# Editing a minibinder against UbiT

A lone arginine stands out in this site on the ubiquinone biosynthesis accessory factor UbiT, from Chitinibacteraceae. It is the only charged side chain on a surface of prolines, leucines and other nonpolar residues, spread over helices and loops.

Target sequence, which may be one domain of the protein: MKLPAPLAFIARRLPEAPPSFALATALNLARPKFWPEEDFAWLTGKTVRLLVSDLDRGVNLTFDGQRFRSASLPADVTFGASLEDYLILARRQEDPDTLFFQRRLTIEGDTEIGLALKNLLDSTDLAPLFALLPRPLAARFGL

Starting design, a 78-residue minibinder: NEEDKEEKKEEIRERIMEKRKRVRRLIIEAAKLVKIIKKKGISEKVLEIIYLLITVLQVLAFYVGFEIEDDIEELERL

Here is the predicted structure of the unmutated complex.
Amino acid sequence: MKLPAPLAFIARRLPEAPPSFALATALNLARPKFWPEEDFAWLTGKTVRLLVSDLDRGVNLTFDGQRFRSASLPADVTFGASLEDYLILARRQEDPDTLFFQRRLTIEGDTEIGLALKNLLDSTDLAPLFALLPRPLAARFGL
Amino acid sequence: NEEDKEEKKEEIRERIMEKRKRVRRLIIEAAKLVKIIKKKGISEKVLEIIYLLITVLQVLAFYVGFEIEDDIEELERL
């Protein structure tokens, strides 16, 4: 799926902090249910970027020892994928490992942290996070 | 007939123009809120609410943008 050209132009100019905060908030609410035994020590003080490569825009997250928080560049590890490939992953139509070996999902920077996070997300059903989206918008994304 | 087709095309063009105005307004309002979060003295709770509002405005702008794309496709089919 492609954004209309005027929206893609605007999307490339929007601030990343608000959606980064929204994702961090959603993860903090969902964390006790998704990962009750995970303390994220390996992620503490590190910044993760989820880059939508075809928009050159993404979200930046960190873990401060207790909570996920929005973060600023530079990132310690960057996941890169097109919008379509992020949606394929969100719909669970492909495994993250498959996209990684096909070079559709990239991990740059601290690869050890990146692979640990990829494996955690591969084992996690993130559907409850997508339930927070307004239904007409979620339908547009196949969620 | 051709007159009905042209009337419908113009109706669709007007819908597109109005929706583009809505998208621009949503983006401008989000930008105004971004300026507010750069001010000092804002409590953490107020900052979180403003971030949520900015995110909602951005999501609504994308939603209307998809409606514009639907209208453009309808226009192209006529």
């Amino acid at each position: 799926m492609k954004l209309p050209a005027p929206l893609a132009f605007i999307a490339r100019r929007l601030p990343e902090a608000p959606p980064s905060f929204a994702l961090a908030t959603a993860l903090n609410l969902a964390r006790p249910k998704f990962w009750p035994e995970e303390d994220f020590a390996w992620l503490t003080g590190k910044t993760v970027r989820l880059l939508v490569s075809d928009l050159d825009r993404g979200v930046n997250l960190t873990f401060d020892g207790q909570r996920f928080r929005s973060a600023s560049l530079p990132a310690d590890v960057t996941f890169g994928a097109s919008l379509e490939d992020y949606l394929i992953l969100a719909r669970r139509q492909e495994d993250p490992d498959t996209l990684f070996f096909q070079r559709r999902l990239t991990i740059e920077g601290d690869t050890e942290i990146g692979l640990a996070l990829k494996n955690l997300l591969d084992s996690t059903d993130l559907a409850p996070l997508f339930a927070l989206l307004p239904r007409p918008l979620a339908a547009r994304f196949g969620l | 007939n051709e007159e009905d087709k042209e009337e419908k095309k113009e109706e669709i063009r007007e819908r597109i123009m109005e929706k583009r105005k809505r998208v621009r307004r949503l983006i401008i309002e989000a930008a105004k809120l971004v300026k507010i979060i750069k001010k000092k003295g804002i409590s953490e709770k107020v900052l979180e609410i403003i971030y949520l509002l900015i995110t909602v405005l951005q999501v609504l702008a994308f939603y209307v943008g998809f409606e514009i794309e639907d209208d453009i496709e309808e226009l192209e089919r006529l």

Every structure and outcome here is a computed prediction, and none comes from an experiment. Each step edits the binder and is compared with the working design, the best one so far. The starting design has no reliably modelled position on the target.

## Step 1: D70->E

D70 lies in the binder's second helix and has no contacts we can trust. Lengthening it to glutamate gives a predicted loss, and the edit is dropped. The binder's placement stays uncertain, so no structural explanation is available.

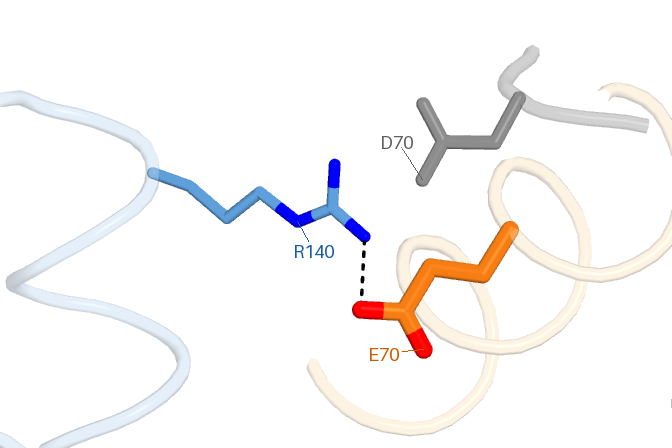
D70->E is shown with target R140, with the old side chain gray, the new one orange and target residues blue. The close-ups each come from a single predicted structure, whose polar contacts are dashed; the text counts only contacts that most of the models share.

## Step 2: F66->P

Binder F66, in the same helix, also has no dependable partners yet. Proline here brings a predicted loss and is set aside. The complex remains unresolved, though proline lacks a backbone NH and may disturb the helix.

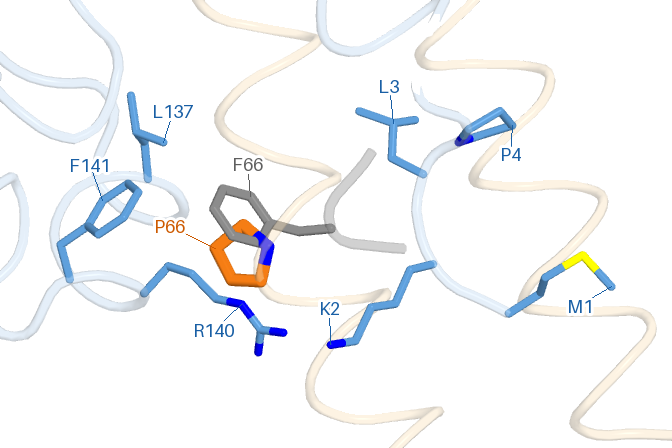
F66->P is shown with target M1, K2, L3, P4, L137, R140 and F141.

## Step 3: Q58->Y

The contacts of Q58, in the binder's second helix, are likewise unknown. With tyrosine, the predicted gain is large, and this becomes the working design.

The binder now settles into a definite position, with Y58 against target L14, P15 and P18. Aromatic rings stack well on prolines, so tyrosine probably supplies an anchor that flexible, polar glutamine cannot.

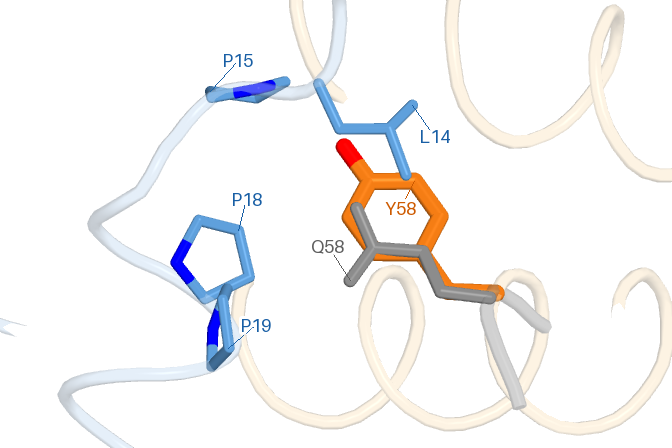
Q58->Y is shown with target L14, P15, P18 and P19.

## Step 4: V59->W, F62->I and E69->F

Along the binder's second helix, V59 touches target P134, F62 lies against target L7, I10, A11 and L14, and E69 meets target P4. Together the edits cause a large predicted loss and are discarded.

The binder no longer docks convincingly. Added bulk at 59 or 69, or the missing ring at 62, could each be responsible.

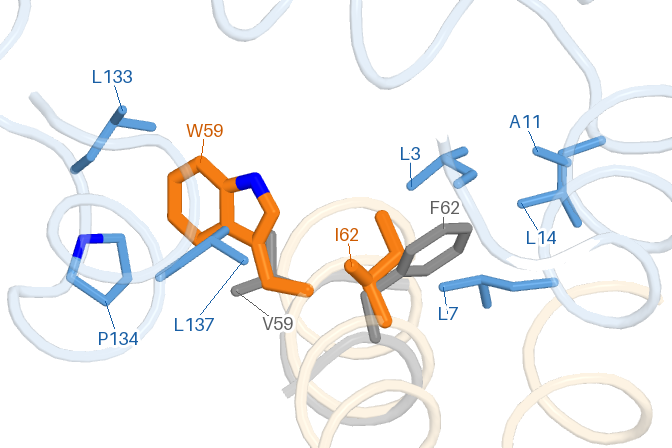
F62->I and V59->W are shown with target L3, L7, A11, L14, L133, P134 and L137.

## Step 5: E44->N, I49->A and T55->N

In the binder's second helix, E44 grazes target R69 and I49 has no lasting partner. T55 hydrogen-bonds to the backbone of target P18 and touches target A22. The result is a predicted gain, and all three edits join the working design.

N55 keeps the hydrogen bond and now rests against P18 itself, while N44 and A49 make no consistent contact. Asparagine may fit this backbone better, but the credit cannot be divided among the edits.

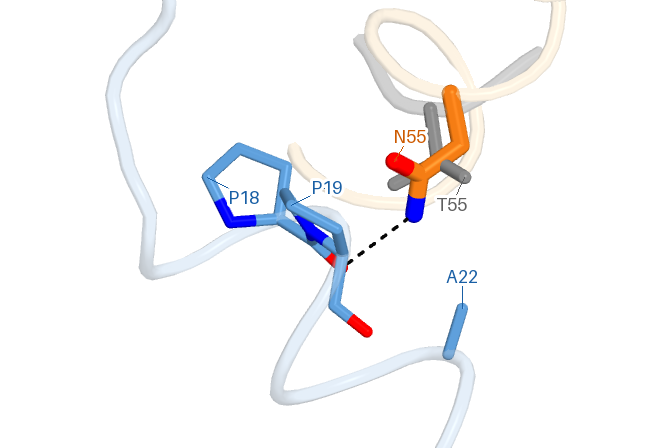
T55->N is shown with target P18, P19 and A22.

## Step 6: F66->E

Binder F66 now sits among target M1, P4, L7, L137, R140 and F141, spanning both ends of the target chain. Glutamate produces a large predicted loss, so phenylalanine stays.

E66 touches only R140 and forms a salt bridge with it, while binder D70 loses its own bridge to that arginine. Binder Y58 picks up target P19. Exchanging one ion pair for another apparently cannot repay the lost nonpolar packing.

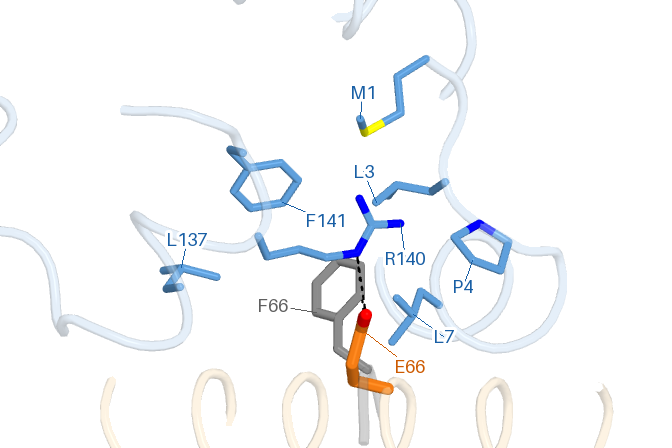
F66->E is shown with target M1, L3, P4, L7, L137, R140 and F141.

## Step 7: I54->L, Y58->W and F66->L

Binder I54 touches target P18, Y58 covers target L14 and P15, and F66 occupies the pocket just described. The prediction is essentially unchanged, and the working design remains as it is.

L54 still meets P18, and W58 covers L14, P15 and P18. L66 keeps M1, P4, L7 and R140, adding a backbone hydrogen bond to R140, but gives up L137 and F141. These hydrophobic swaps may each be tolerated, or their effects may cancel.

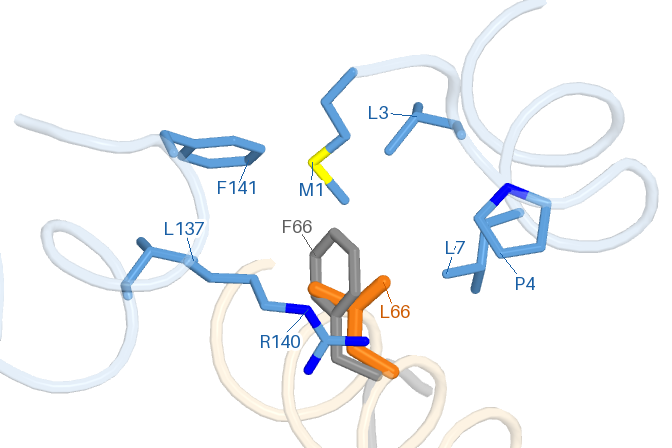
F66->L is shown with target M1, L3, P4, L7, L137, R140 and F141.

## Step 8: F62->I

The ring of binder F62 rests along a target helix and the loop after it, at L7, I10, A11 and L14. Isoleucine, tried alone this time, gives a predicted loss and is not kept.

I62 reaches only L7, and binder F66 loses contact with that leucine. A short, branched side chain probably cannot cover the surface that the flat ring does.

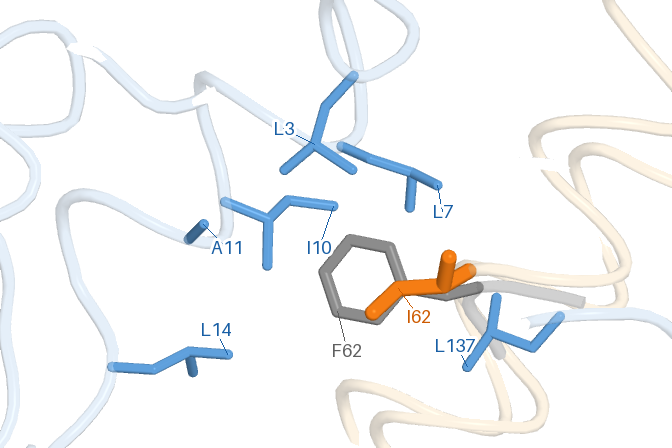
F62->I is shown with target L3, L7, I10, A11, L14 and L137.

## Step 9: D70->E

In the current working design, binder D70 forms a salt bridge with target R140. A predicted loss follows the change to glutamate, and aspartate stays.

E70 makes the same bridge, so the contacts do not explain the difference. The longer side chain may cost more to hold still.

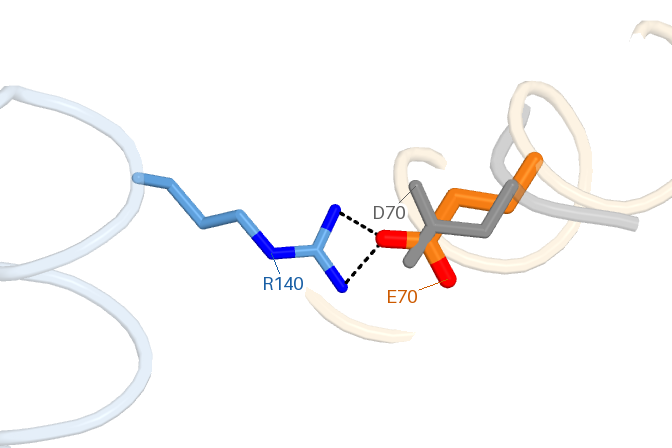
D70->E is shown with target R140.

## Step 10: F66->Y

This edit adds a hydroxyl to binder F66, which contacts target M1, P4, L7, L137, R140 and F141. It registers as a predicted loss and is dropped.

Y66 retains P4, L7, L137 and R140 but loses M1 and F141. A polar tip probably sits poorly in this largely nonpolar pocket and displaces the ring.

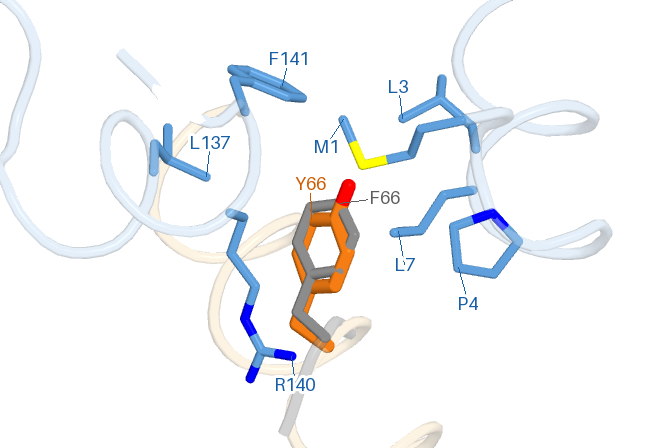
F66->Y is shown with target M1, L3, P4, L7, L137, R140 and F141.

## Step 11: E67->R

E67, in the binder's second helix, only brushes target R140. Reversing its charge yields a predicted gain, and R67 enters the working design.

The new arginine lies close to R140, where like charges would ordinarily repel, so the contacts do not account for the result. One possibility is that R67 steadies binder D70, about a helical turn away.

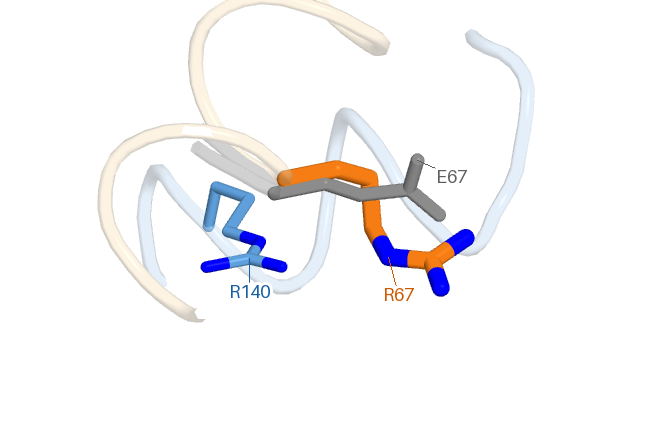
E67->R is shown with target R140.

## Step 12: E69->V

Binder E69 leans against target P4. Valine leads to a predicted loss, so glutamate is retained.

V69 touches both P4 and P6. Binder V23 and A61 gain target I10, and binder I27 gains target F9. However, binder F62 loses target L14, and binder F66 loses target M1 and P4. The binder seems to shift, gaining peripheral contacts at the expense of its central rings.

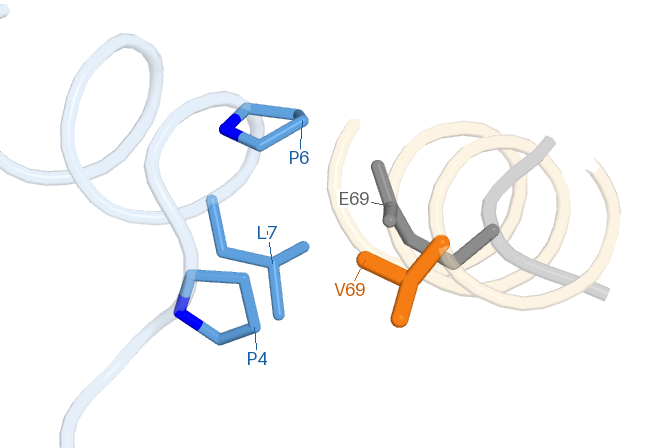
E69->V is shown with target P4, P6 and L7.

## Step 13: L52->E

L52, in the binder's second helix, makes only glancing contact with target F21. The predicted loss with glutamate is large, and the edit goes no further.

E52 actually lies more fully against F21, so lost contact is not the explanation. Shielding a charge from water beside the ring may be costly, or leucine may support the binder's own fold.

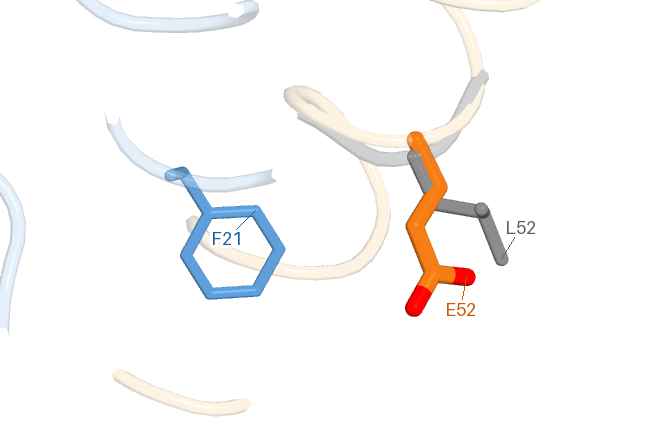
L52->E is shown with target F21.

## Step 14: F62->W

Here a bigger ring replaces binder F62, which touches target L7, I10, A11 and L14. This causes a large predicted loss, and phenylalanine remains.

W62 keeps L7 but trades the rest for target L3 and F141, while binder V23 gains target I10. The indole probably does not fit where the phenyl ring sits and turns elsewhere.

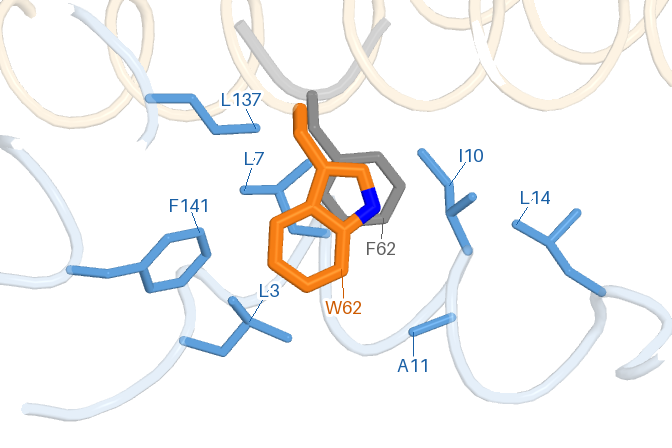
F62->W is shown with target L3, L7, I10, A11, L14, L137 and F141.

## Step 15: F66->S

Serine takes the place of binder F66 among target M1, P4, L7, L137, R140 and F141. The outcome is a large predicted loss, and the edit is discarded.

S66 contacts only R140, with hydrogen bonds that include one through the backbone. Binder Y63 gains target L137, but binder Y58 loses target P18 and binder F62 loses target I10. Emptying the pocket seems to loosen packing well along the helix.

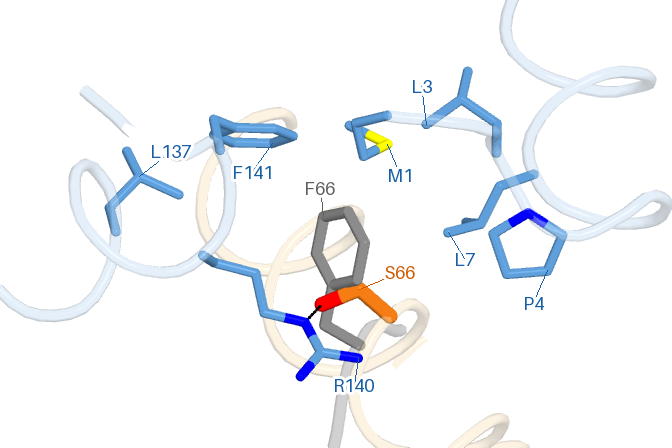
F66->S is shown with target M1, L3, P4, L7, L137, R140 and F141.

## Step 16: N1->H, I28->D and E48->Q

Neither N1, in the binder's opening loop, nor I28, in its first helix, holds onto the target. E48, in its second helix, touches target F21. The combination gives a predicted loss and is not carried forward.

Q48 still meets F21, and H1 and D28 remain unengaged, so the contacts offer no reason. Aspartate might weaken the first helix, but that edit is not tested alone.

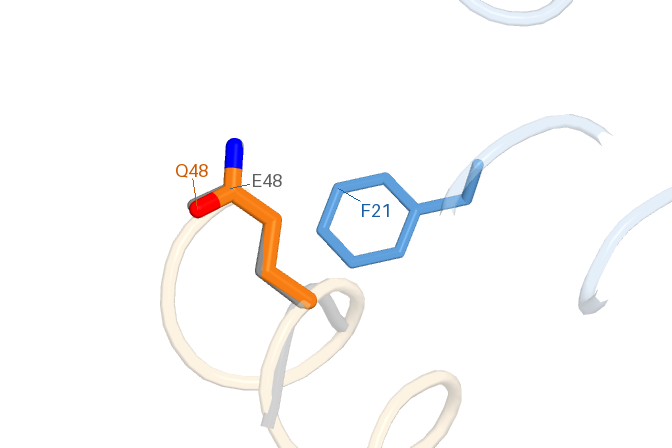
E48->Q is shown with target F21.

## Step 17: V34->I, Y51->F and E69->S

V34, in the binder's first helix, touches target P15. Binder Y51 lies against target A17, P18 and F21, and binder E69 against target P4. These edits bring a large predicted loss, leaving the working design unchanged.

Each replacement keeps the same partners, so the cause is unclear. Extra bulk at 34, the missing hydroxyl at 51 or serine's weaker helix preference at 69 could contribute.

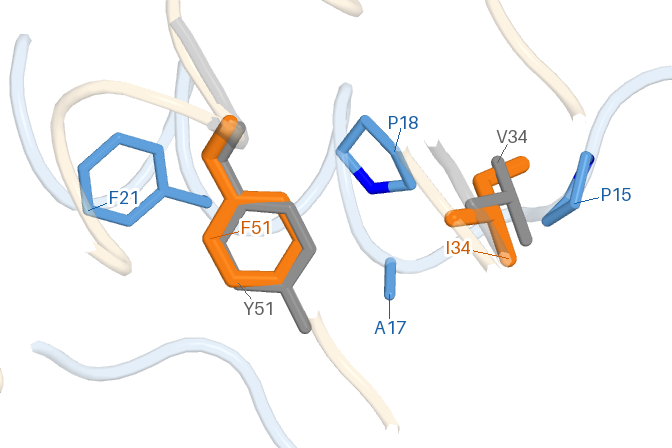
Y51->F and V34->I are shown with target P15, A17, P18 and F21.

## Step 18: F62->M

Flexible methionine replaces binder F62 against target L7, I10, A11 and L14. A large predicted loss results, and the edit is dropped.

M62 touches only target L7 and L137, and binder Y58 loses target P18. Considered with isoleucine and tryptophan, this suggests that the surface selects for phenylalanine's shape as well as its hydrophobicity.

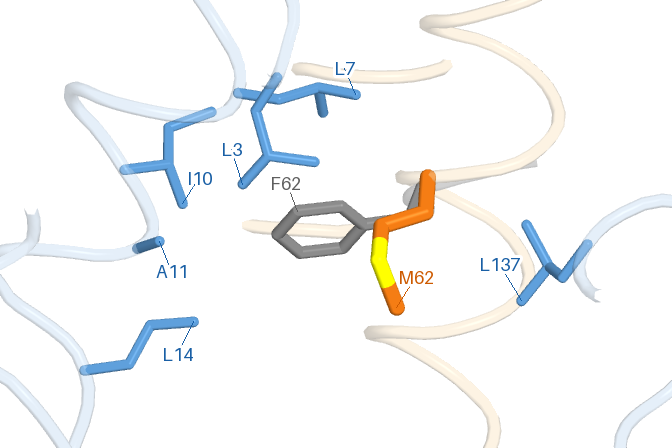
F62->M is shown with target L3, L7, I10, A11, L14 and L137.

## The final design

The best design is the one from step 11, carrying E44->N, I49->A, T55->N, Q58->Y and E67->R. It shows a large predicted gain over the start, and its interface is modelled with confidence.

Final sequence: NEEDKEEKKEEIRERIMEKRKRVRRLIIEAAKLVKIIKKKGISNKVLEAIYLLINVLYVLAFYVGFRIEDDIEELERL

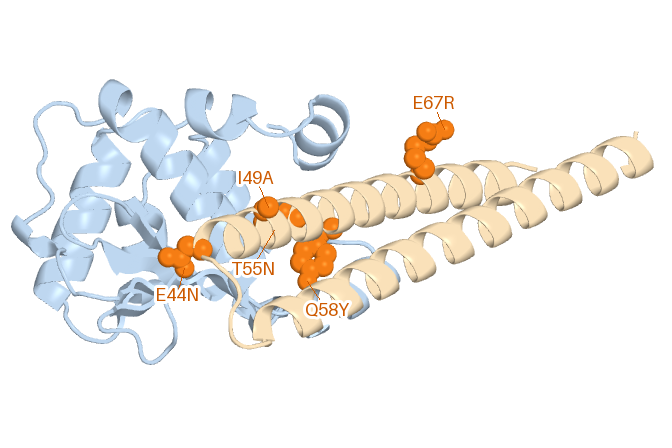
The whole final complex is shown with the target pale blue, the binder pale orange and side chains that differ from the start as orange spheres.

## What this target wants from a binder

The predictions favor a helix that lays aromatic side chains along the target's nonpolar surface. Binder position 58 calls for a ring against target L14 and P18, with tyrosine the best-supported choice. Position 62 prefers phenylalanine against target L7, I10, A11 and L14 over every alternative tried. Position 66 favors phenylalanine in the pocket between the target's two ends, although leucine is tolerated alongside other edits.

Around this core, binder Y51 and I54 cover target P18, and binder N55 hydrogen-bonds to its backbone. Binder V59 and Y63 meet the target stretch from P134 to L137, while binder I27 and V34 add support from the first helix. Near target R140, the predictions favor aspartate at binder position 70 for the salt bridge and, less explicably, arginine at 67.

They argue against polar or charged side chains at binder position 66, a change of shape at 62, glutamate at 52 and valine at 69. New contacts, whether polar or nonpolar, bring no predicted benefit here when they come at the cost of the packing around binder F62 and F66.